Researcher: The target is a UPAR/Ly6 domain-containing protein from deer (Cervidae), possibly a single domain of it: MILLPIVLMTLECFQCYRVNASGVCESRGGTCQTKENQQCFLRKIYEGGKLSYGHQGCSQLCIPMKLFNLNITVEYKCCQDSPLCNKF

The starting binder is a nanobody: DVQLQESGGGSVQAGGSLTLSCTASGLSSNFYSMGWYRQAPGKERELIATIYFNGIKQYKDSVQGRFIITRDNTGDNTKSTVTLQMNRLKPEDTAVYYCNTQDLLYFEQTWGQGTRVTVSS

Modelled complex:
Amino acid sequence: MILLPIVLMTLECFQCYRVNASGVCESRGGTCQTKENQQCFLRKIYEGGKLSYGHQGCSQLCIPMKLFNLNITVEYKCCQDSPLCNKF
Amino acid sequence: DVQLQESGGGSVQAGGSLTLSCTASGLSSNFYSMGWYRQAPGKERELIATIYFNGIKQYKDSVQGRFIITRDNTGDNTKSTVTLQMNRLKPEDTAVYYCNTQDLLYFEQTWGQGTRVTVSS
């Protein structure tokens, strides 16, 4: 008899609609649980080279990257290594 | 307000191809992504392809190599058209396909009304 792993790999992530530059959640704070094919994500918005605010949550197809235009940078991070790994 | 206009669905036999199109208008910033979700009967809606304003693309593994997302980067900066070229279609690709836009600065989404794709064996 072969035992198949039946443990669904879910992960608890920070969820915050708006994290201020000091790392405090200002809106819709809490946690989310990853579904199949999701990771924890962290999005940081830099304005003029300074961290301005961010977003945290659970996301499908998360990919680490930086996006630039003029004086705005959006930085994405993805993680799935531990609970609440997407801390600001 | 962002408005989405979808087109291109229909029926095709397995092994065939279809192209879906989606035009977003009223985009408020240059920081957006557009993507395609699909929902088969009795299943949750799943993200299958995303393209970011800078041209970075990502695909769900089950469509990688068969589906191609592209964006028209010409014209008015308040409009964006993306296409999803779907090749080597399989019966399991049968679903309603939804265009989605996401504003990356304000974390807002807009959904299309859905386009049915049927792949017969």

Numbering runs sequentially along each chain, with no antibody scheme. Where does the nanobody sit?

Modeller: Mostly on the target's strands. CDR1 and CDR2 cover a largely hydrophobic stretch from target Leu61 to Val74, CDR3 lies around target Tyr17, Arg43 and His55, and the framework reaches target Lys35 and Gln60. Every structure and outcome here is a computed prediction, not a measurement.

Researcher: What does Phe107Gly do in CDR3?

Modeller: Predicted affinity holds steady. The ring rests against target Tyr17, Phe41, Arg43 and His55, whereas glycine only grazes Arg43. The contacts don't explain why that loss is tolerated. The parent sequence stays.

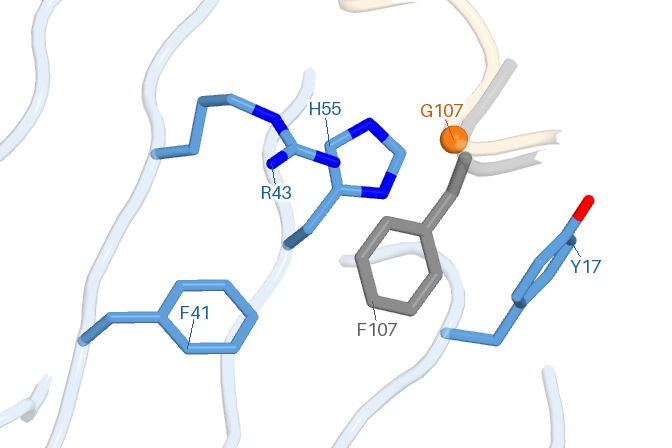
Phe107Gly near target Tyr17, Phe41, Arg43 and His55, with the old side chain gray, the new orange and target residues blue. Throughout, dashed lines are the polar contacts of just the one model drawn; the discussion ignores those that don't recur across predictions.

Researcher: And Gln58Trp in CDR2?

Modeller: The modelled interface is about as good as before, so the parent stands. Tryptophan keeps target Ile63 but gives up glutamine's packing and backbone hydrogen bond with Leu61. Binder Thr50 and Tyr52 pick up target Leu61 and Ile63, perhaps compensating.

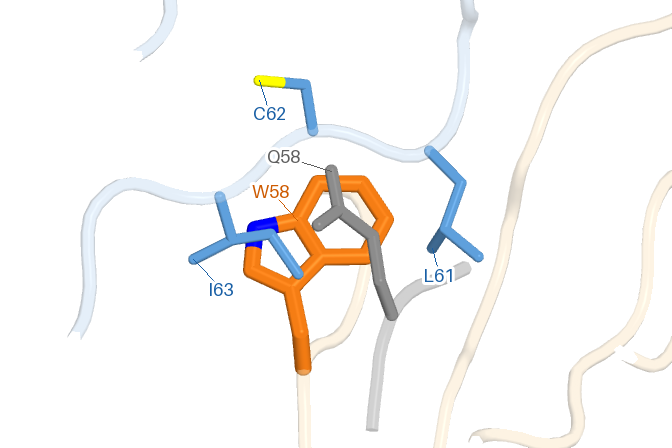
Gln58Trp beside target Leu61, Cys62 and Ile63.

Researcher: What about Leu105Asp in CDR3?

Modeller: Predicted affinity falls, and the variant has no reliable placement. Leucine nestles against target Ile45 and Ile72 while its backbone bonds to Tyr53. A carboxylate probably pays too much to shed water among those nonpolar groups.

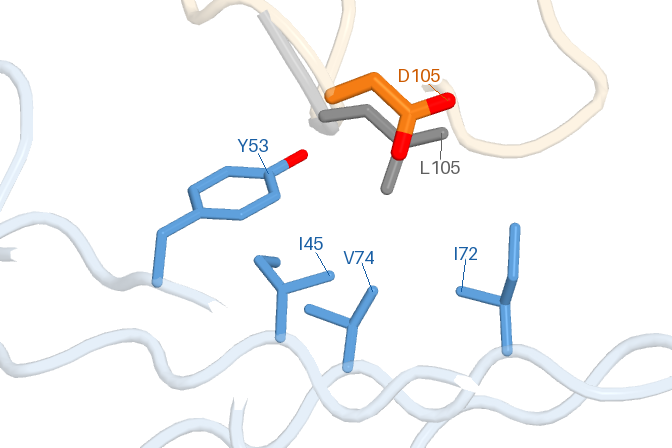
Leu105Asp, overlaid on the parent's pose, near target Ile45, Tyr53, Ile72 and Val74.

Researcher: How does Phe53Ile/Asn54Trp/Ile56Val/Leu105Tyr fare?

Modeller: The modelled interface deteriorates, with the binder's position uncertain. In the parent, the three CDR2 residues cover target Leu67 and Met65. Tyrosine may also be too bulky for Leu105's place, but the mutations can't be judged separately.

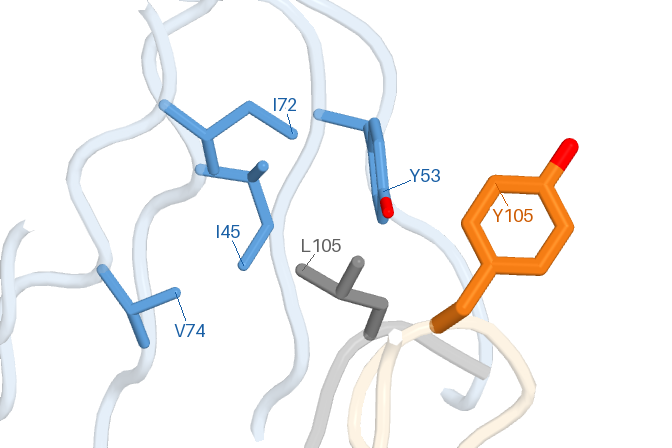
Leu105Tyr, overlaid on the parent's pose, near target Ile45, Tyr53, Ile72 and Val74.

Researcher: And Ile56Glu/Tyr59Trp, both in CDR2?

Modeller: Predicted affinity drops, and no dependable pose emerges. Binder Ile56 leans on target Met65, while Tyr59 only brushes target Leu61. A charge beside methionine is a plausible cause, though tryptophan could contribute.

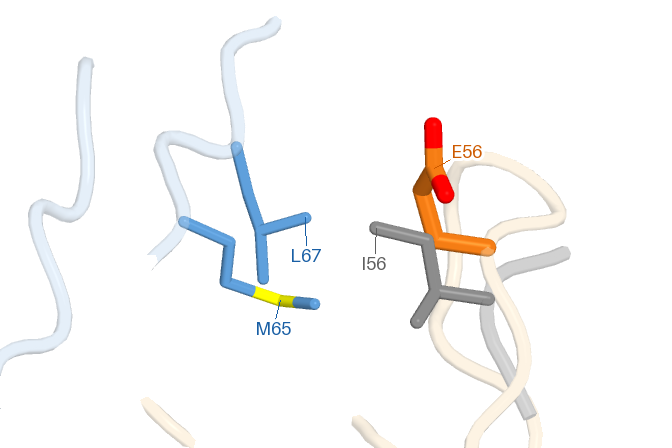
Ile56Glu beside target Met65 and Leu67.

Researcher: What happens with Tyr52Phe/Phe53His/Tyr106Arg/Glu108Thr?

Modeller: Predicted affinity is essentially unchanged, and the parent remains. The new CDR2 rings still meet target Met65 and Leu67. In CDR3, position 106 loses its backbone hydrogen bond to target Tyr17 and position 108 its faint contact there, at no apparent net cost.

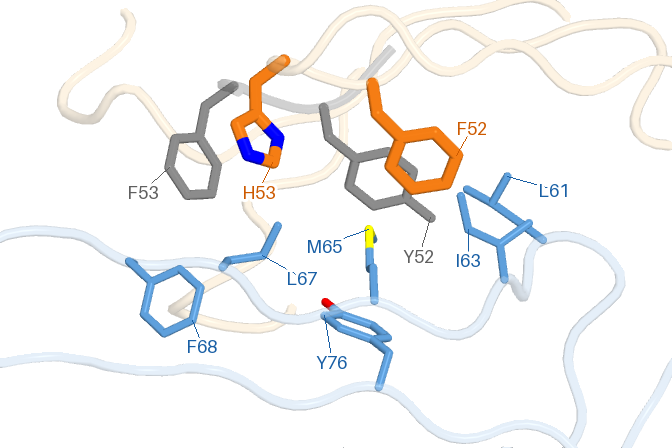
Tyr52Phe and Phe53His near target Leu61, Ile63, Met65, Leu67, Phe68 and Tyr76.

Researcher: What about Leu104Ile in CDR3?

Modeller: The modelled interface improves, making this the parent sequence. Leucine offers a backbone hydrogen bond to target Arg43; isoleucine instead packs against Arg43, Val74 and Tyr76. Its branch near the backbone may fit that surface more snugly in this setting.

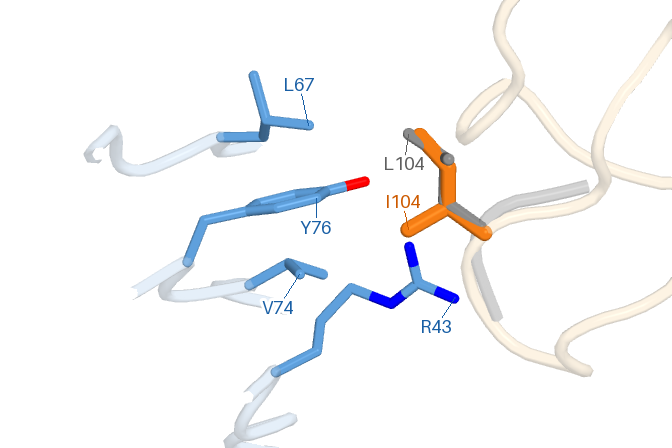
Leu104Ile among target Arg43, Leu67, Val74 and Tyr76.

Researcher: And Tyr52Phe alone on this parent?

Modeller: Predicted affinity falls. Without its hydroxyl, the ring keeps target Met65 and adds Leu67. However, binder Phe31 loses target Leu67 and Phe68, and binder Glu44 loses its salt bridge to target Lys35. Those losses may outweigh the local gain.

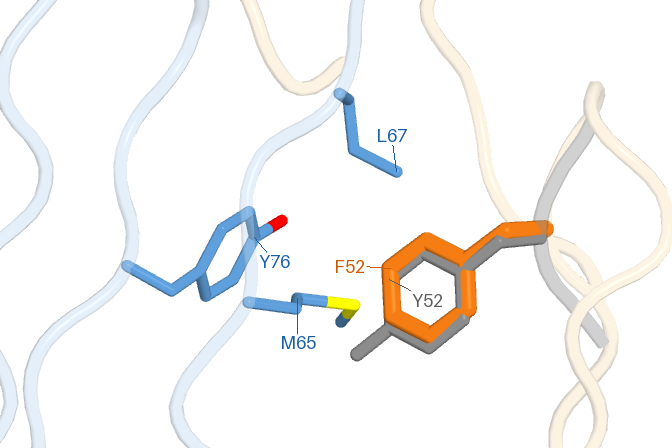
Tyr52Phe beside target Met65, Leu67 and Tyr76.

Researcher: How about Phe31Tyr/Phe53Asn/Leu105Phe/Glu108Phe?

Modeller: The modelled interface deteriorates sharply, leaving no trustworthy pose. In CDR1, the parent's Phe31 sits among target Leu67, Phe68, Asn69, Ile72 and Val74. This variant alters that packing residue along with two others and removes Glu108's hydrogen bond to target Tyr17, so the blame can't be assigned.

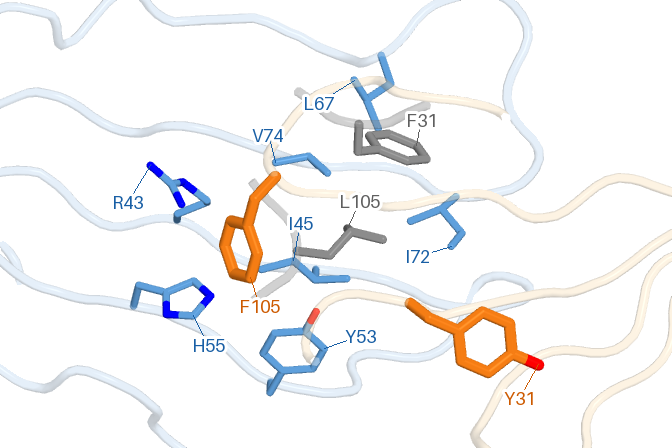
Leu105Phe and Phe31Tyr near target Arg43, Ile45, Tyr53, His55, Leu67, Ile72 and Val74.

Researcher: And Phe31Glu/Asn54Tyr/Tyr59Trp/Leu105Ile?

Modeller: Predicted affinity falls steeply, again without a credible placement. Binder positions 54 and 59 hardly meet the target in the parent. Likelier causes are a charge in Phe31's nonpolar surroundings or a reshaped side chain against target Ile45 and Ile72, though neither is isolated.

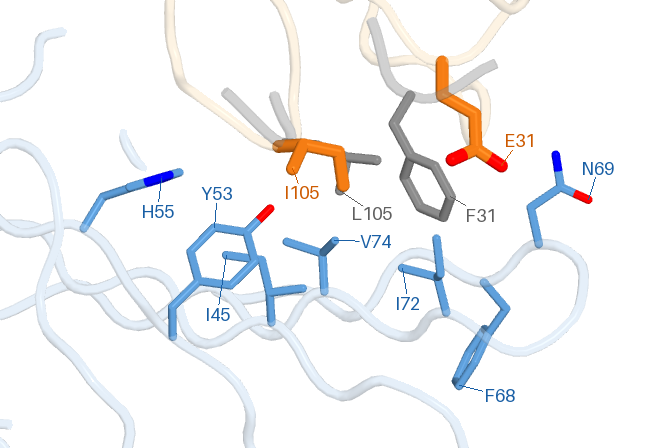
Leu105Ile and Phe31Glu, overlaid on the parent's pose, near target Ile45, Tyr53, His55, Phe68, Asn69, Ile72 and Val74.

Researcher: What does Phe107Gly do with Ile104 present?

Modeller: Here the modelled interface deteriorates. Packing against target Tyr17, Phe41 and His55 gives way to glancing contacts, and binder Ile104 loses target Arg43. Since the same mutation is neutral in the starting design, the ring's value seems to depend on its neighbours.

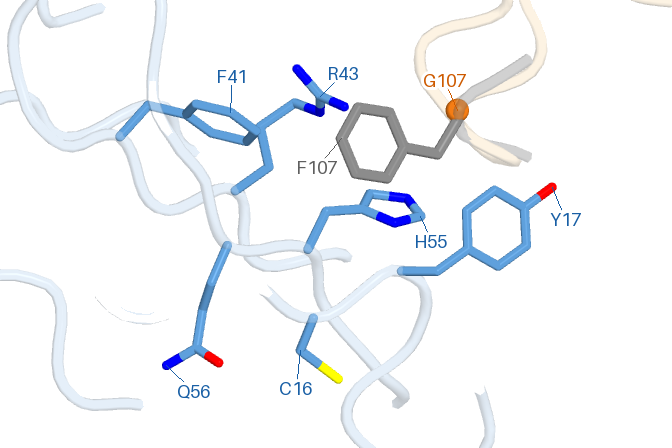
Phe107Gly near target Cys16, Tyr17, Phe41, Arg43, His55 and Gln56.

Researcher: And Gln58Lys?

Modeller: Predicted affinity declines. Lysine keeps target Ile63 and hydrogen-bonds to the Cys62 backbone, but lets go of Leu61. The binder's Glu44 salt bridge and Glu108 hydrogen bond also disappear, possibly offsetting the new bond. The Leu104Ile variant remains the parent.

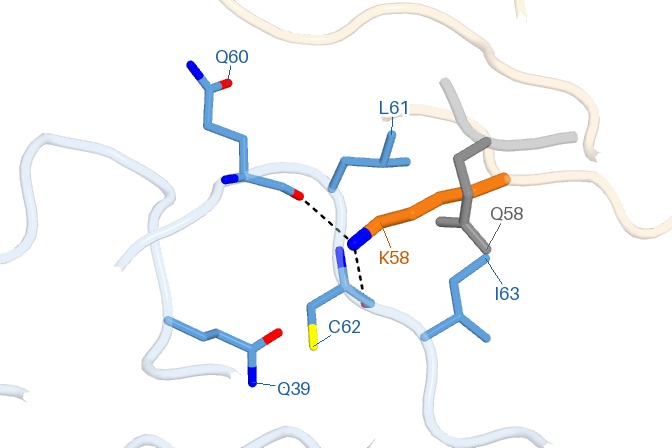
Gln58Lys near target Gln39, Gln60, Leu61, Cys62 and Ile63.

Researcher: What about Tyr52Phe/Gln58Lys/Ile104Leu/Tyr106Arg?

Modeller: Predicted affinity rises substantially, and this becomes the parent sequence. Binder Phe52 spans target Ile63 and Met65, while Lys58 lies along target Leu61 and Ile63 and bonds to the Cys62 backbone. The restored Leu104 regains its backbone bond to target Arg43, and Arg106 trades its hold on target Tyr17 for a light touch on His55. Tyr52Phe and Gln58Lys each do worse alone, so the gain appears to depend on the combination.

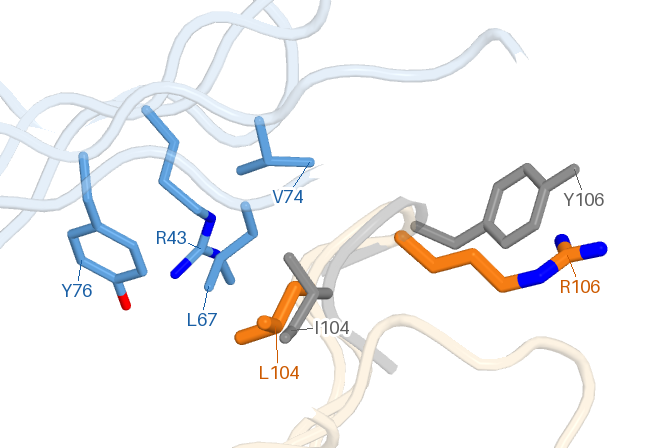
Ile104Leu and Tyr106Arg, with target Arg43, Leu67, Val74 and Tyr76.

Researcher: How does Ile56Thr/Tyr59Phe fare?

Modeller: The modelled interface improves, and both mutations enter the parent sequence. Threonine, branched like isoleucine and uncharged, keeps target Met65 and adds Ile63, while Phe59 makes no lasting contact. Binder Phe52 now reaches target Tyr76, and Leu104 bonds to target His55 through its backbone. This suggests closer seating overall, though neither mutation can be credited alone.

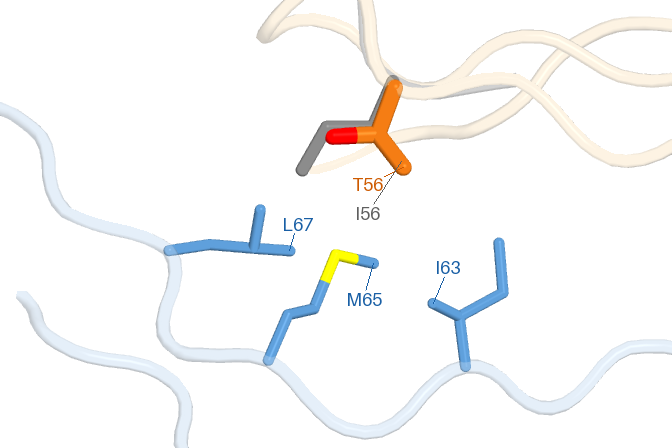
Ile56Thr beside target Ile63, Met65 and Leu67.

Researcher: And Phe31Gln/Phe52Leu?

Modeller: Predicted affinity falls a long way. Glutamine retains only target Leu67 from Phe31's broad footprint, and leucine loses target Leu61 and Tyr76. The binder shifts, forming salt bridges to target Lys35 and Glu36 that apparently cannot replace the aromatic packing.

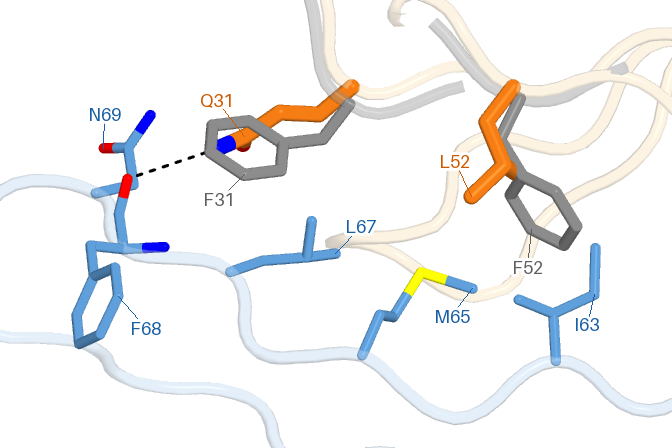
Phe31Gln and Phe52Leu, with the parent overlaid on the new pose, near target Ile63, Met65, Leu67, Phe68 and Asn69.

Researcher: What about Phe52Ile by itself?

Modeller: The modelled interface deteriorates markedly. Isoleucine holds target Ile63 and Met65 but misses Leu61 and Tyr76. The binder moves, and its Phe31 loses target Phe68 and Ile72. Hydrophobicity alone seems insufficient at position 52; the ring's reach probably matters.

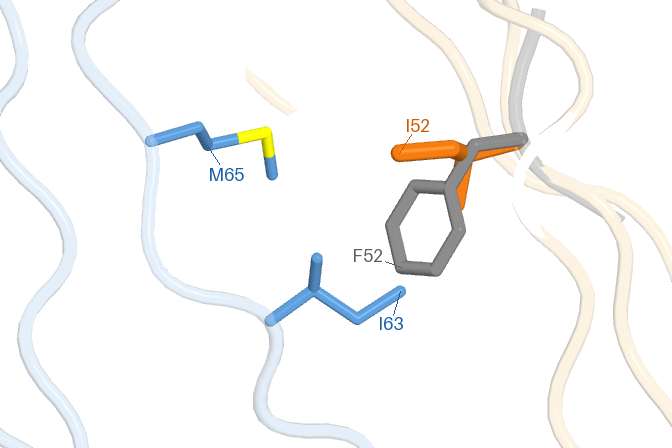
Phe52Ile, with the parent overlaid on the new pose, beside target Ile63 and Met65.

Researcher: And Phe31Tyr/Lys58Gln?

Modeller: Predicted affinity drops sharply. Tyrosine keeps target Asn69 and Ile72 but loses Leu67, Phe68 and Val74, perhaps because its hydroxyl suits that patch poorly. Glutamine gives up target Leu61 and the Cys62 backbone bond. Either mutation could be responsible.

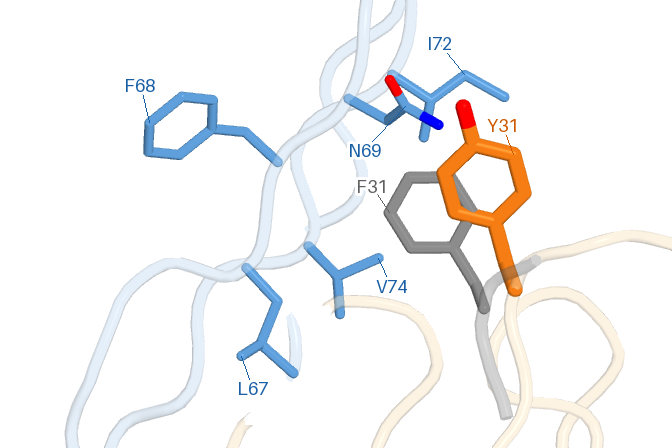
Phe31Tyr among target Leu67, Phe68, Asn69, Ile72 and Val74.

Researcher: Which design is best overall?

Modeller: The one carrying Tyr52Phe/Ile56Thr/Gln58Lys/Tyr59Phe/Tyr106Arg, with a confidently modelled interface and predicted affinity far above the start: DVQLQESGGGSVQAGGSLTLSCTASGLSSNFYSMGWYRQAPGKERELIATIFFNGTKKFKDSVQGRFIITRDNTGDNTKSTVTLQMNRLKPEDTAVYYCNTQDLLRFEQTWGQGTRVTVSS

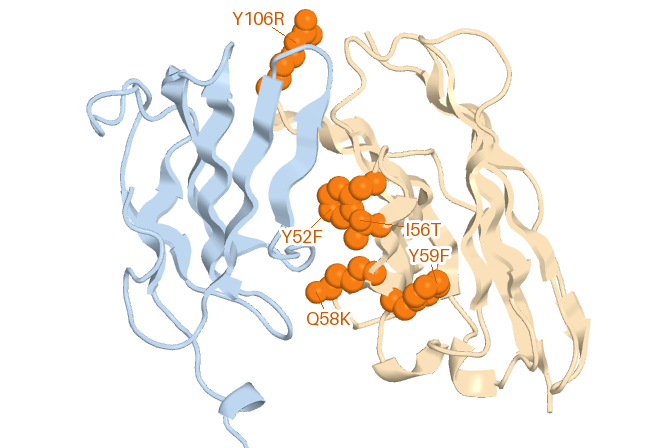
The final complex, with the target pale blue, the binder pale orange and side chains differing from the start as orange spheres.

Researcher: So what does this target want from a binder?

Modeller: The predictions favor nonpolar packing supported by backbone hydrogen bonds. Binder Phe31 covers the patch around target Leu67 and Ile72, though its replacements all come with other mutations. Position 52 wants an aromatic ring over target Met65, in the best design a phenylalanine reaching Leu61, Ile63 and Tyr76. Alongside it, Lys58 bonds to the target Cys62 backbone, and position 56 suits an uncharged, branched residue.

In CDR3, they favor leucine or isoleucine at 104 beside target Arg43, depending on context, Leu105 against target Ile45 and Ile72, and Phe107 by target Tyr17, Phe41 and His55. They argue against acidic residues on the nonpolar patches, most clearly at 105, against aliphatic replacements at 52, and against trading packing for salt bridges. A mutation that lowers predicted affinity alone can still belong in a better combination.